Nanobody design against TomA0

The target is TomA0, from Burkholderiales: MRNQSVVEQPIAIDPSDRFVKVTRINPQGFVEFEFAIGTPELCVELMLPPTAFEEFCLAQKASRLDAFGNFVRH

The starting nanobody, numbered sequentially along its chain, is: QVQLVQSGGGLVQAGGSLRLSCAASVRISNANLMGWYRQAPGKQRELVADIFSSGIAFYADSGKGRFTISRDNAKNTVYLQMNRLKPEDTAVYYCHAMFASYDGGEAWGQGTQVTVSS

Backbone model:
Amino acid sequence: MRNQSVVEQPIAIDPSDRFVKVTRINPQGFVEFEFAIGTPELCVELMLPPTAFEEFCLAQKASRLDAFGNFVRH
Amino acid sequence: QVQLVQSGGGLVQAGGSLRLSCAASVRISNANLMGWYRQAPGKQRELVADIFSSGIAFYADSGKGRFTISRDNAKNTVYLQMNRLKPEDTAVYYCHAMFASYDGGEAWGQGTQVTVSS
Repeated sequence: MRNQSVVEQPIAIDPSDRFVKVTRINPQGFVEFEFAIGTPELCVELMLPPTAFEEFCLAQKASRLDAFGNFVRH
Repeated sequence: QVQLVQSGGGLVQAGGSLRLSCAASVRISNANLMGWYRQAPGKQRELVADIFSSGIAFYADSGKGRFTISRDNAKNTVYLQMNRLKPEDTAVYYCHAMFASYDGGEAWGQGTQVTVSS
């Protein structure tokens, strides 16, 4: 009996992949969002004022996820 | 209950322009983030552009340089100006708003079809 050798592609977690998903705007007007590096499933929750949020996204070169968890792409 | 009412879609030739409007039933000055999503047949809904109440705007790469989002708080309306339209811009376009609230308030418009013929 012969096992076919499976060429395992490692799960590619690329630390340059940065993801942001806006989850709500809180009563003080802060942007609440999830931020992830490598994979959108491993994220932390953060909050920032809108101007700081924009600066953060630019600085991280983060991809925006939409309300349905999808990447913002062309 | 917040309602977003959309207008301005339709059929247009490639290279043409459309302006989408989204009027809110409540003051949009309380809508801290408003924007536009689209869904093409067989594809997932995607963010096109959004704008914070501060005026800071984000554009997805697909429309960057061709689309402009704006908001007019006095008219309770957000606009998406779409120029140099391409057949791949064909989709149902949805207005979206997030409001500052303890419960994470948001609302969606009814959708408007944009069809770009070659």

All structures and binding outcomes here are computational estimates, and none has been measured.

1. Problem: Binder D50, in CDR2, forms a salt bridge with target R64. Determine whether predicted binding rises after D50H. Solution: No, it stays about flat, and the starting design remains the incumbent, the best so far. H50 gives up the salt bridge and hydrogen-bonds to target E54. One polar interaction probably makes up for the other.

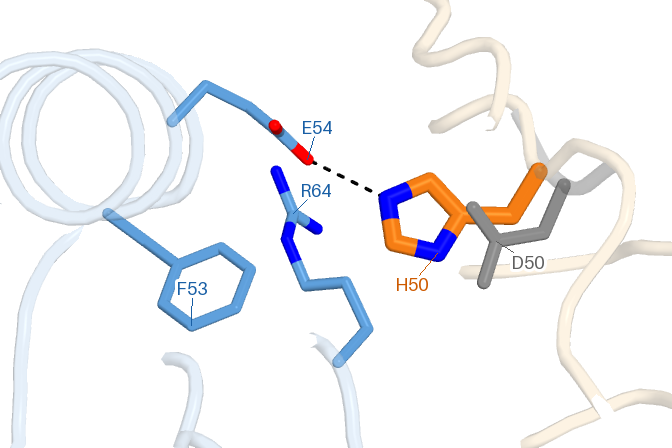
D50H is shown with target F53, E54 and R64, with the old side chain gray, the new one orange and target residues blue in all close-ups. Throughout, dashed lines are the polar contacts of just the one model drawn; the text goes by what most predictions agree on, which may be fewer bonds.

2. Problem: Binder F52, in CDR2, lies against target V31, P50 and F53, while S101, in CDR3, grazes target I25, N26 and P27. What is the verdict on F52H with S101K? Solution: Predicted to be detrimental, so the incumbent stays. The candidate has no reliable modelled pose. A smaller, more polar ring may suit that hydrophobic patch poorly, but the lysine could also be responsible.

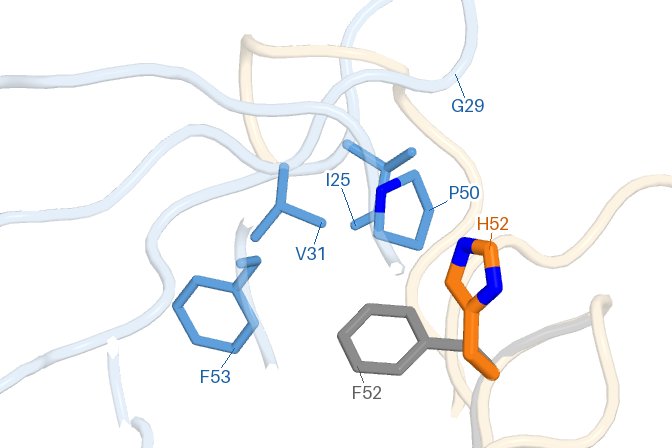
F52H, overlaid on the earlier pose, is shown with target V31, P50 and F53.

3. Problem: Binder A31, in CDR1, makes no consistent contact with the target. Characterise the effect of A31Y. Solution: Strongly favourable: predicted binding improves greatly, and this candidate becomes the incumbent. Y31 packs against target V31, P50 and E54 and hydrogen-bonds to E54. The pose shifts, bringing binder Y37 against target F68 and binder D61 against target R73. Tyrosine probably works because its ring covers nonpolar surface beyond alanine's reach while also offering a hydroxyl to the carboxylate.

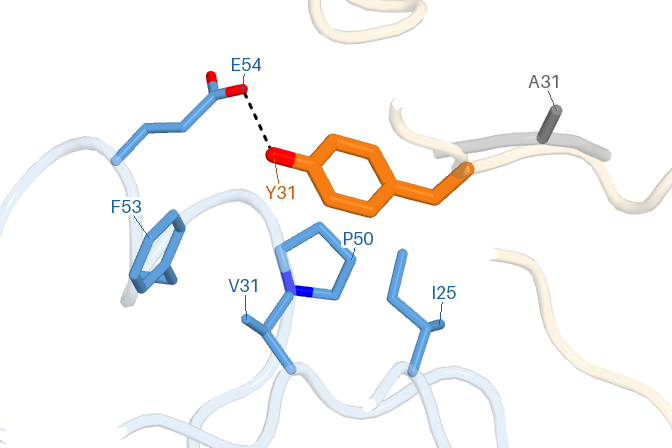
A31Y is shown with target V31, P50 and E54, with the old binder overlaid on the new pose.

4. Problem: Binder F58, in CDR2, rests on target R64 and V72. If F58E were made, would predicted binding suffer? Solution: No, it would improve greatly, and F58E joins A31Y in the incumbent. E58 keeps the packing against R64 and V72 and adds a salt bridge to target R73. A flexible polar side chain seems to suit this arginine-flanked spot better than an aromatic ring, and the negative charge may help.

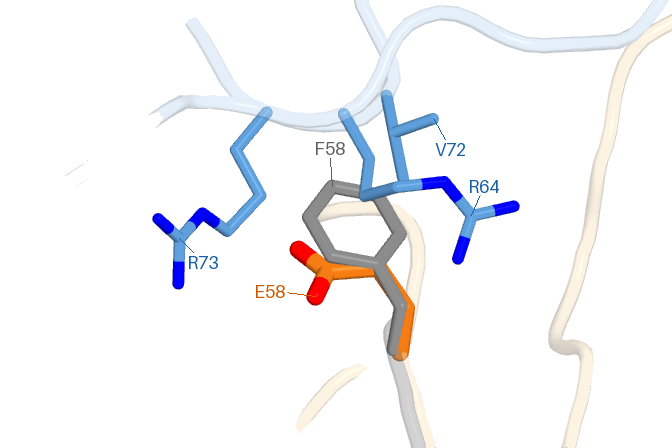
F58E is shown with target R64, V72 and R73.

5. Problem: Binder S54, in CDR2, hydrogen-bonds to target E54, and binder Y102, in CDR3, sits against target P27. Classify predicted binding after S54D with Y102I as increased, decreased or unchanged. Solution: Sharply decreased, so the incumbent stands. D54 puts a negative charge beside target E54, I102 has no lasting contact, and binder Y31 stops packing against E54. Charge repulsion and the loss of ring packing on the proline are both plausible causes, and this pair cannot separate them.

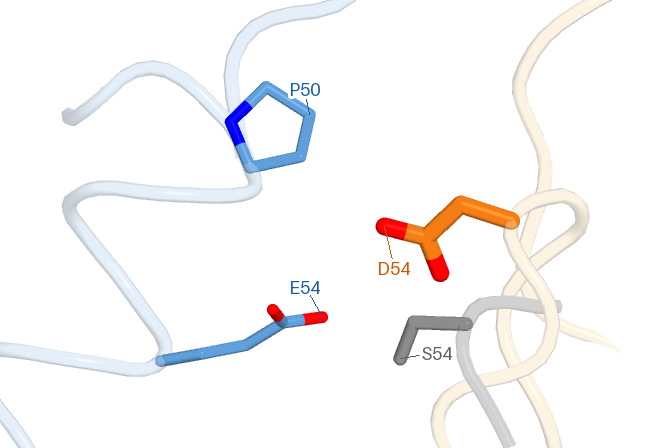
S54D is shown with target P50 and E54.

6. Problem: Binder Y31 now packs against target I25, V31, P50 and E54 and hydrogen-bonds to E54, while binder Y102 rests on target P27. Determine whether predicted binding rises after Y31M with Y102T. Solution: No, it falls steeply, and both mutations are dropped. M31 only brushes I25, and T102 only brushes P27. Neither replacement appears to reproduce the broad contact of a tyrosine ring, though the share of each in the loss is unknown.

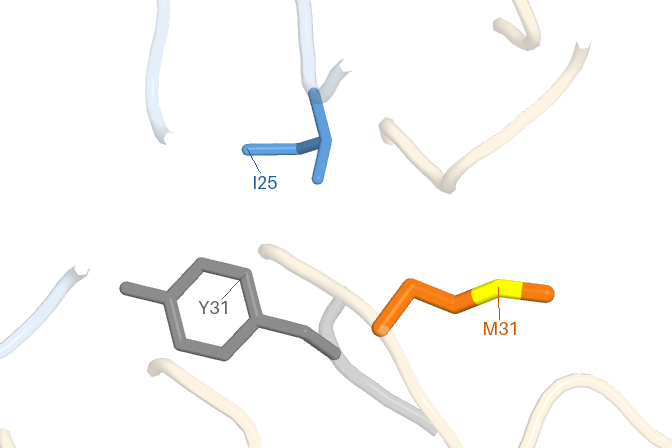
Y31M is shown with target I25, with the old binder overlaid on the new pose.

7. Problem: In the incumbent, binder F52 packs against target V22 and F53. What is the verdict on F52Y? Solution: Highly detrimental in the prediction, and F52 is kept. The model cannot place this candidate with confidence. The only addition is a hydroxyl, which suggests that this hydrophobic site lacks either the room or a hydrogen-bond partner for a polar group.

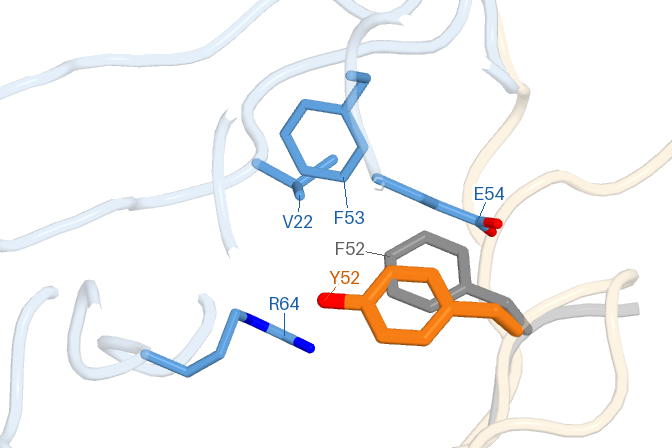
F52Y, overlaid on the earlier pose, is shown with target V22, F53, E54 and R64.

8. Problem: Binder Y31 spans target I25, V31, P50 and E54, with a hydrogen bond to E54. Binder E58 lies on target R64 and V72 and pairs with the charge of R73. Characterise the effect of Y31K with E58Q. Solution: Very unfavourable: predicted binding suffers badly, and the incumbent is unchanged. K31 packs only against target G29, Q58 only against R64, and binder S54 loses its hydrogen bond to target E54. Lysine probably cannot replace the ring on this largely nonpolar patch, but the paired result does not reveal what glutamine does alone.

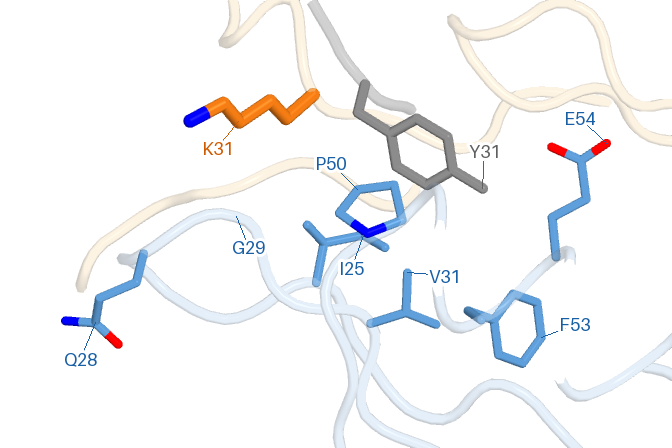
Y31K is shown with target I25, G29, V31, P50 and E54.

9. Problem: Binder A100, in CDR3, packs against target P27. If A100R were made, would predicted binding suffer? Solution: Yes, severely, so alanine stays. No dependable pose emerges, leaving no new contacts to inspect. One possibility is that a long, charged side chain cannot fit where a methyl group sits close to the target's loop.

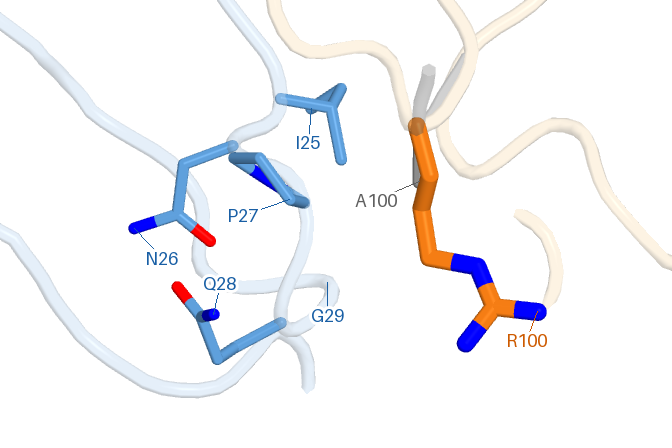
A100R is shown with target I25, N26, P27, Q28 and G29.

10. Problem: Binder E58 packs against target R64 and V72 and forms a salt bridge with R73, while binder S101 lightly touches target I25 and P27. Classify the predicted effect of E58K with S101T on binding. Solution: Greatly decreased, and the incumbent holds. The candidate's placement on the target is uncertain. A positive charge near two target arginines is likely to be repelled, although a contribution from the branched threonine cannot be excluded.

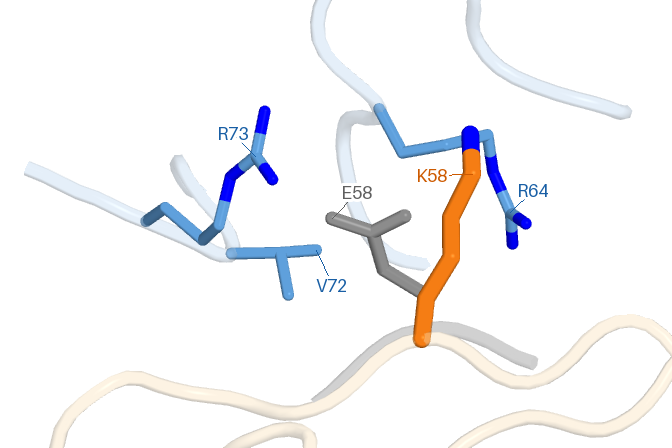
E58K, overlaid on the earlier pose, is shown with target R64, V72 and R73.

11. Problem: Binder Y31 covers target I25, V31 and P50 and both packs against and hydrogen-bonds to E54. Binder D50 forms a salt bridge with target R64. Determine whether predicted binding rises after Y31L with D50N. Solution: No, it drops sharply, and neither mutation is kept. The model finds no trustworthy pose. Leucine lacks the ring and hydroxyl, and asparagine lacks the charge, so either loss or both could account for the result.

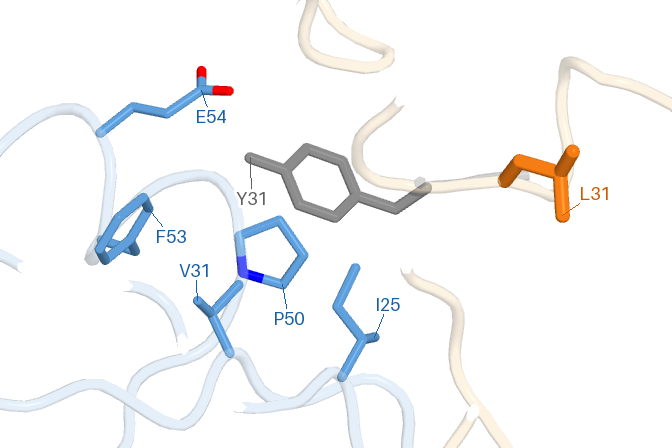
Y31L, overlaid on the earlier pose, is shown with target I25, V31, P50 and E54.

12. Problem: Binder E58 rests on target R64 and V72, with a salt bridge to R73, and its CDR2 neighbour Y59 skims target V72 and R73. What is the verdict on E58Q with Y59F? Solution: Predicted to be beneficial, and the new incumbent carries Y31, Q58 and F59. Q58 keeps the packing on R64 and V72 without the salt bridge. F59 makes only glancing contact with target V72, R73 and H74, and binder M98, in CDR3, gains packing against target R24. The salt bridge thus appears dispensable in this setting. These contacts do not clearly explain the gain, and neither mutation can take sole credit.

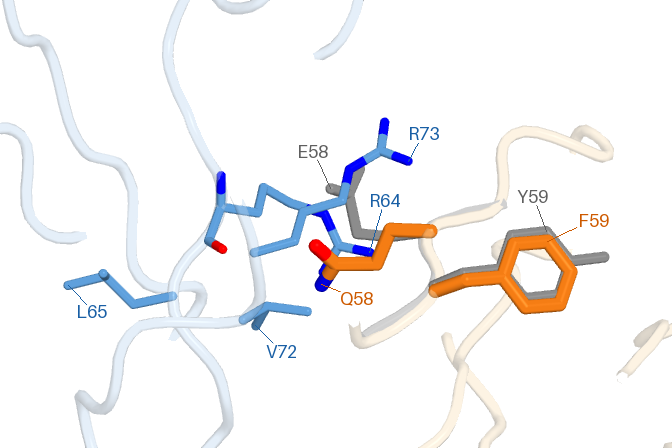
E58Q and Y59F are shown with target R64, L65, V72 and R73.

13. Problem: Binder D50 still forms its salt bridge with target R64. Characterise the effect of D50S. Solution: Strongly unfavourable: predicted binding suffers greatly, so D50 is retained. S50 has no steady partner. Binder Y37, F52 and M98 lose packing against target A67, R64 and R24, respectively. In exchange, binder L47 gains a backbone hydrogen bond to target D66, and binder A100 packs against target P27. Unlike histidine in candidate 1, serine is probably too short to find a substitute polar partner.

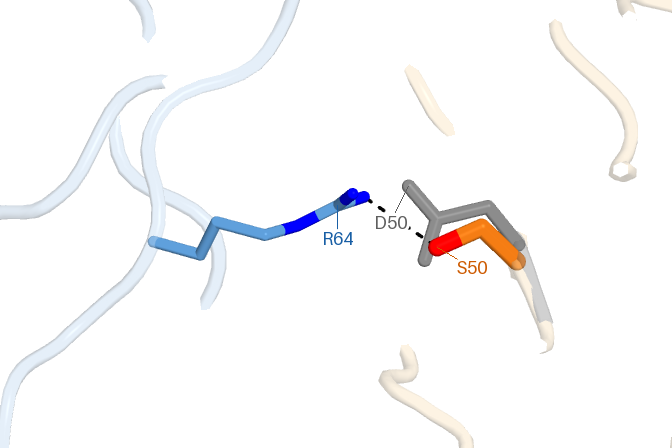
D50S is shown with target R64.

14. Problem: Binder Y31 lies against target I25, V31, P50 and E54, and hydrogen-bonds to E54. If Y31F were made, would predicted binding suffer? Solution: Yes, it would, and tyrosine stays. F31 still packs against I25, V31 and P50 but loses both the packing and the hydrogen bond with E54. Because only the hydroxyl is removed, the result suggests that the ring handles the nonpolar contact while the hydroxyl adds a useful link to the glutamate.

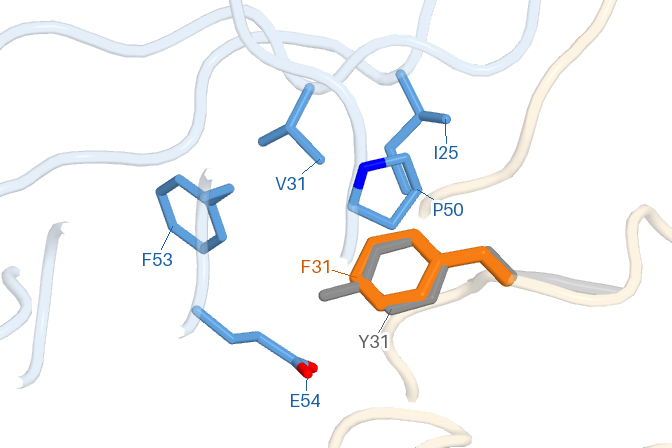
Y31F is shown with target I25, V31, P50 and E54.

15. Problem: Binder N32, in CDR1, makes only faint contact with target I25. Classify the predicted effect of N32D on binding. Solution: Greatly decreased, leaving the incumbent in place. D32 has no consistent contact. Binder Y31 loses its packing against target I25 and V31 and its hydrogen bond to E54, while picking up target G29, and binder L33 packs against target V22. The new charge may disturb how CDR1 sits, so a residue with little contact of its own can matter through its neighbour.

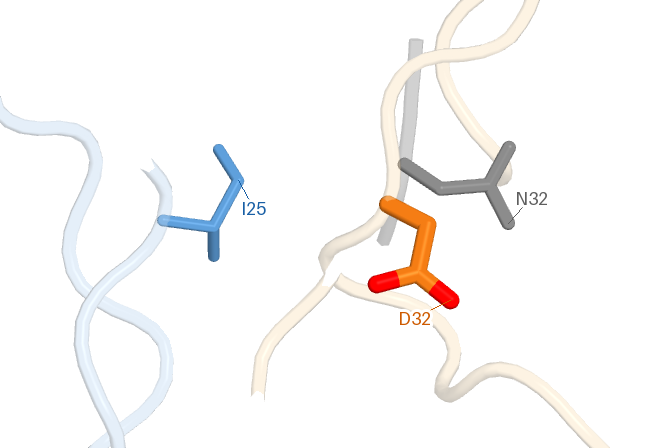
N32D is shown with target I25.

16. Problem: Binder Q58 packs against target R64 and V72, and binder A100 now just brushes target I25, N26, P27 and G29. Determine whether predicted binding rises after Q58F with A100S. Solution: No, it falls steeply, and the incumbent stays. F58 touches target R64, V72, R73 and H74, and S100 hydrogen-bonds to the backbone of target N26 and P27. Binder F59 gains a backbone-to-backbone hydrogen bond with target R73, binder D61 forms a salt bridge with R73, and binder M98 packs against target I25, which binder Y31 no longer does. The added contacts do not explain the decline. It agrees with the preference for a polar residue at position 58 in candidate 4, but A100S may contribute.

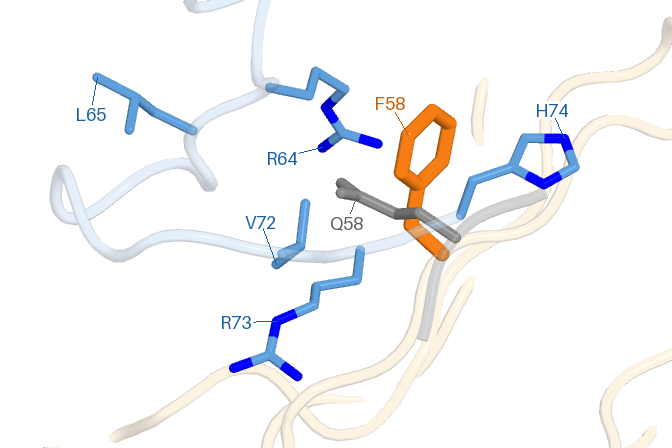
Q58F is shown with target R64, V72, R73 and H74.

The best design overall is candidate 12, which differs from the start by A31Y, F58Q and Y59F. It is predicted to bind far better than the start, and its interface is modelled with confidence.

Its sequence is: QVQLVQSGGGLVQAGGSLRLSCAASVRISNYNLMGWYRQAPGKQRELVADIFSSGIAQFADSGKGRFTISRDNAKNTVYLQMNRLKPEDTAVYYCHAMFASYDGGEAWGQGTQVTVSS

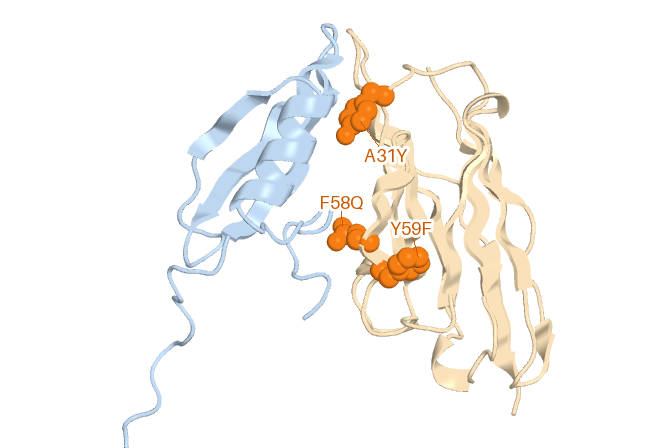
The final complex is shown with the target pale blue, the binder pale orange and the side chains that differ from the start as orange spheres.

For TomA0, the predictions favour tyrosine at binder position 31, with its ring on target I25, V31 and P50 and its hydroxyl available to E54. In CDR2, they favour phenylalanine at 52 against target F53 and R64, and a side chain at 50 that reaches a polar partner, as aspartate does with R64. Histidine at 50 performs similarly in the starting design. At 58, beside target R64 and V72, they favour glutamate, or glutamine together with F59.

The best model also keeps binder S54 and I56 against target E54, binder M98 on target V22, T23 and R24, and binder Y102 on target P27. Framework residues Y37, R45, L47, D61 and W108 meet the target stretch from D66 to R73, though no candidate mutates them.

The predictions argue against the single changes Y31F, N32D, D50S, F52Y and A100R. Less directly, since the evidence comes from paired mutations, they discourage non-aromatic residues at binder positions 31 and 102, a negative charge at 54 beside target E54, and a positive charge at 58 near the target's arginines.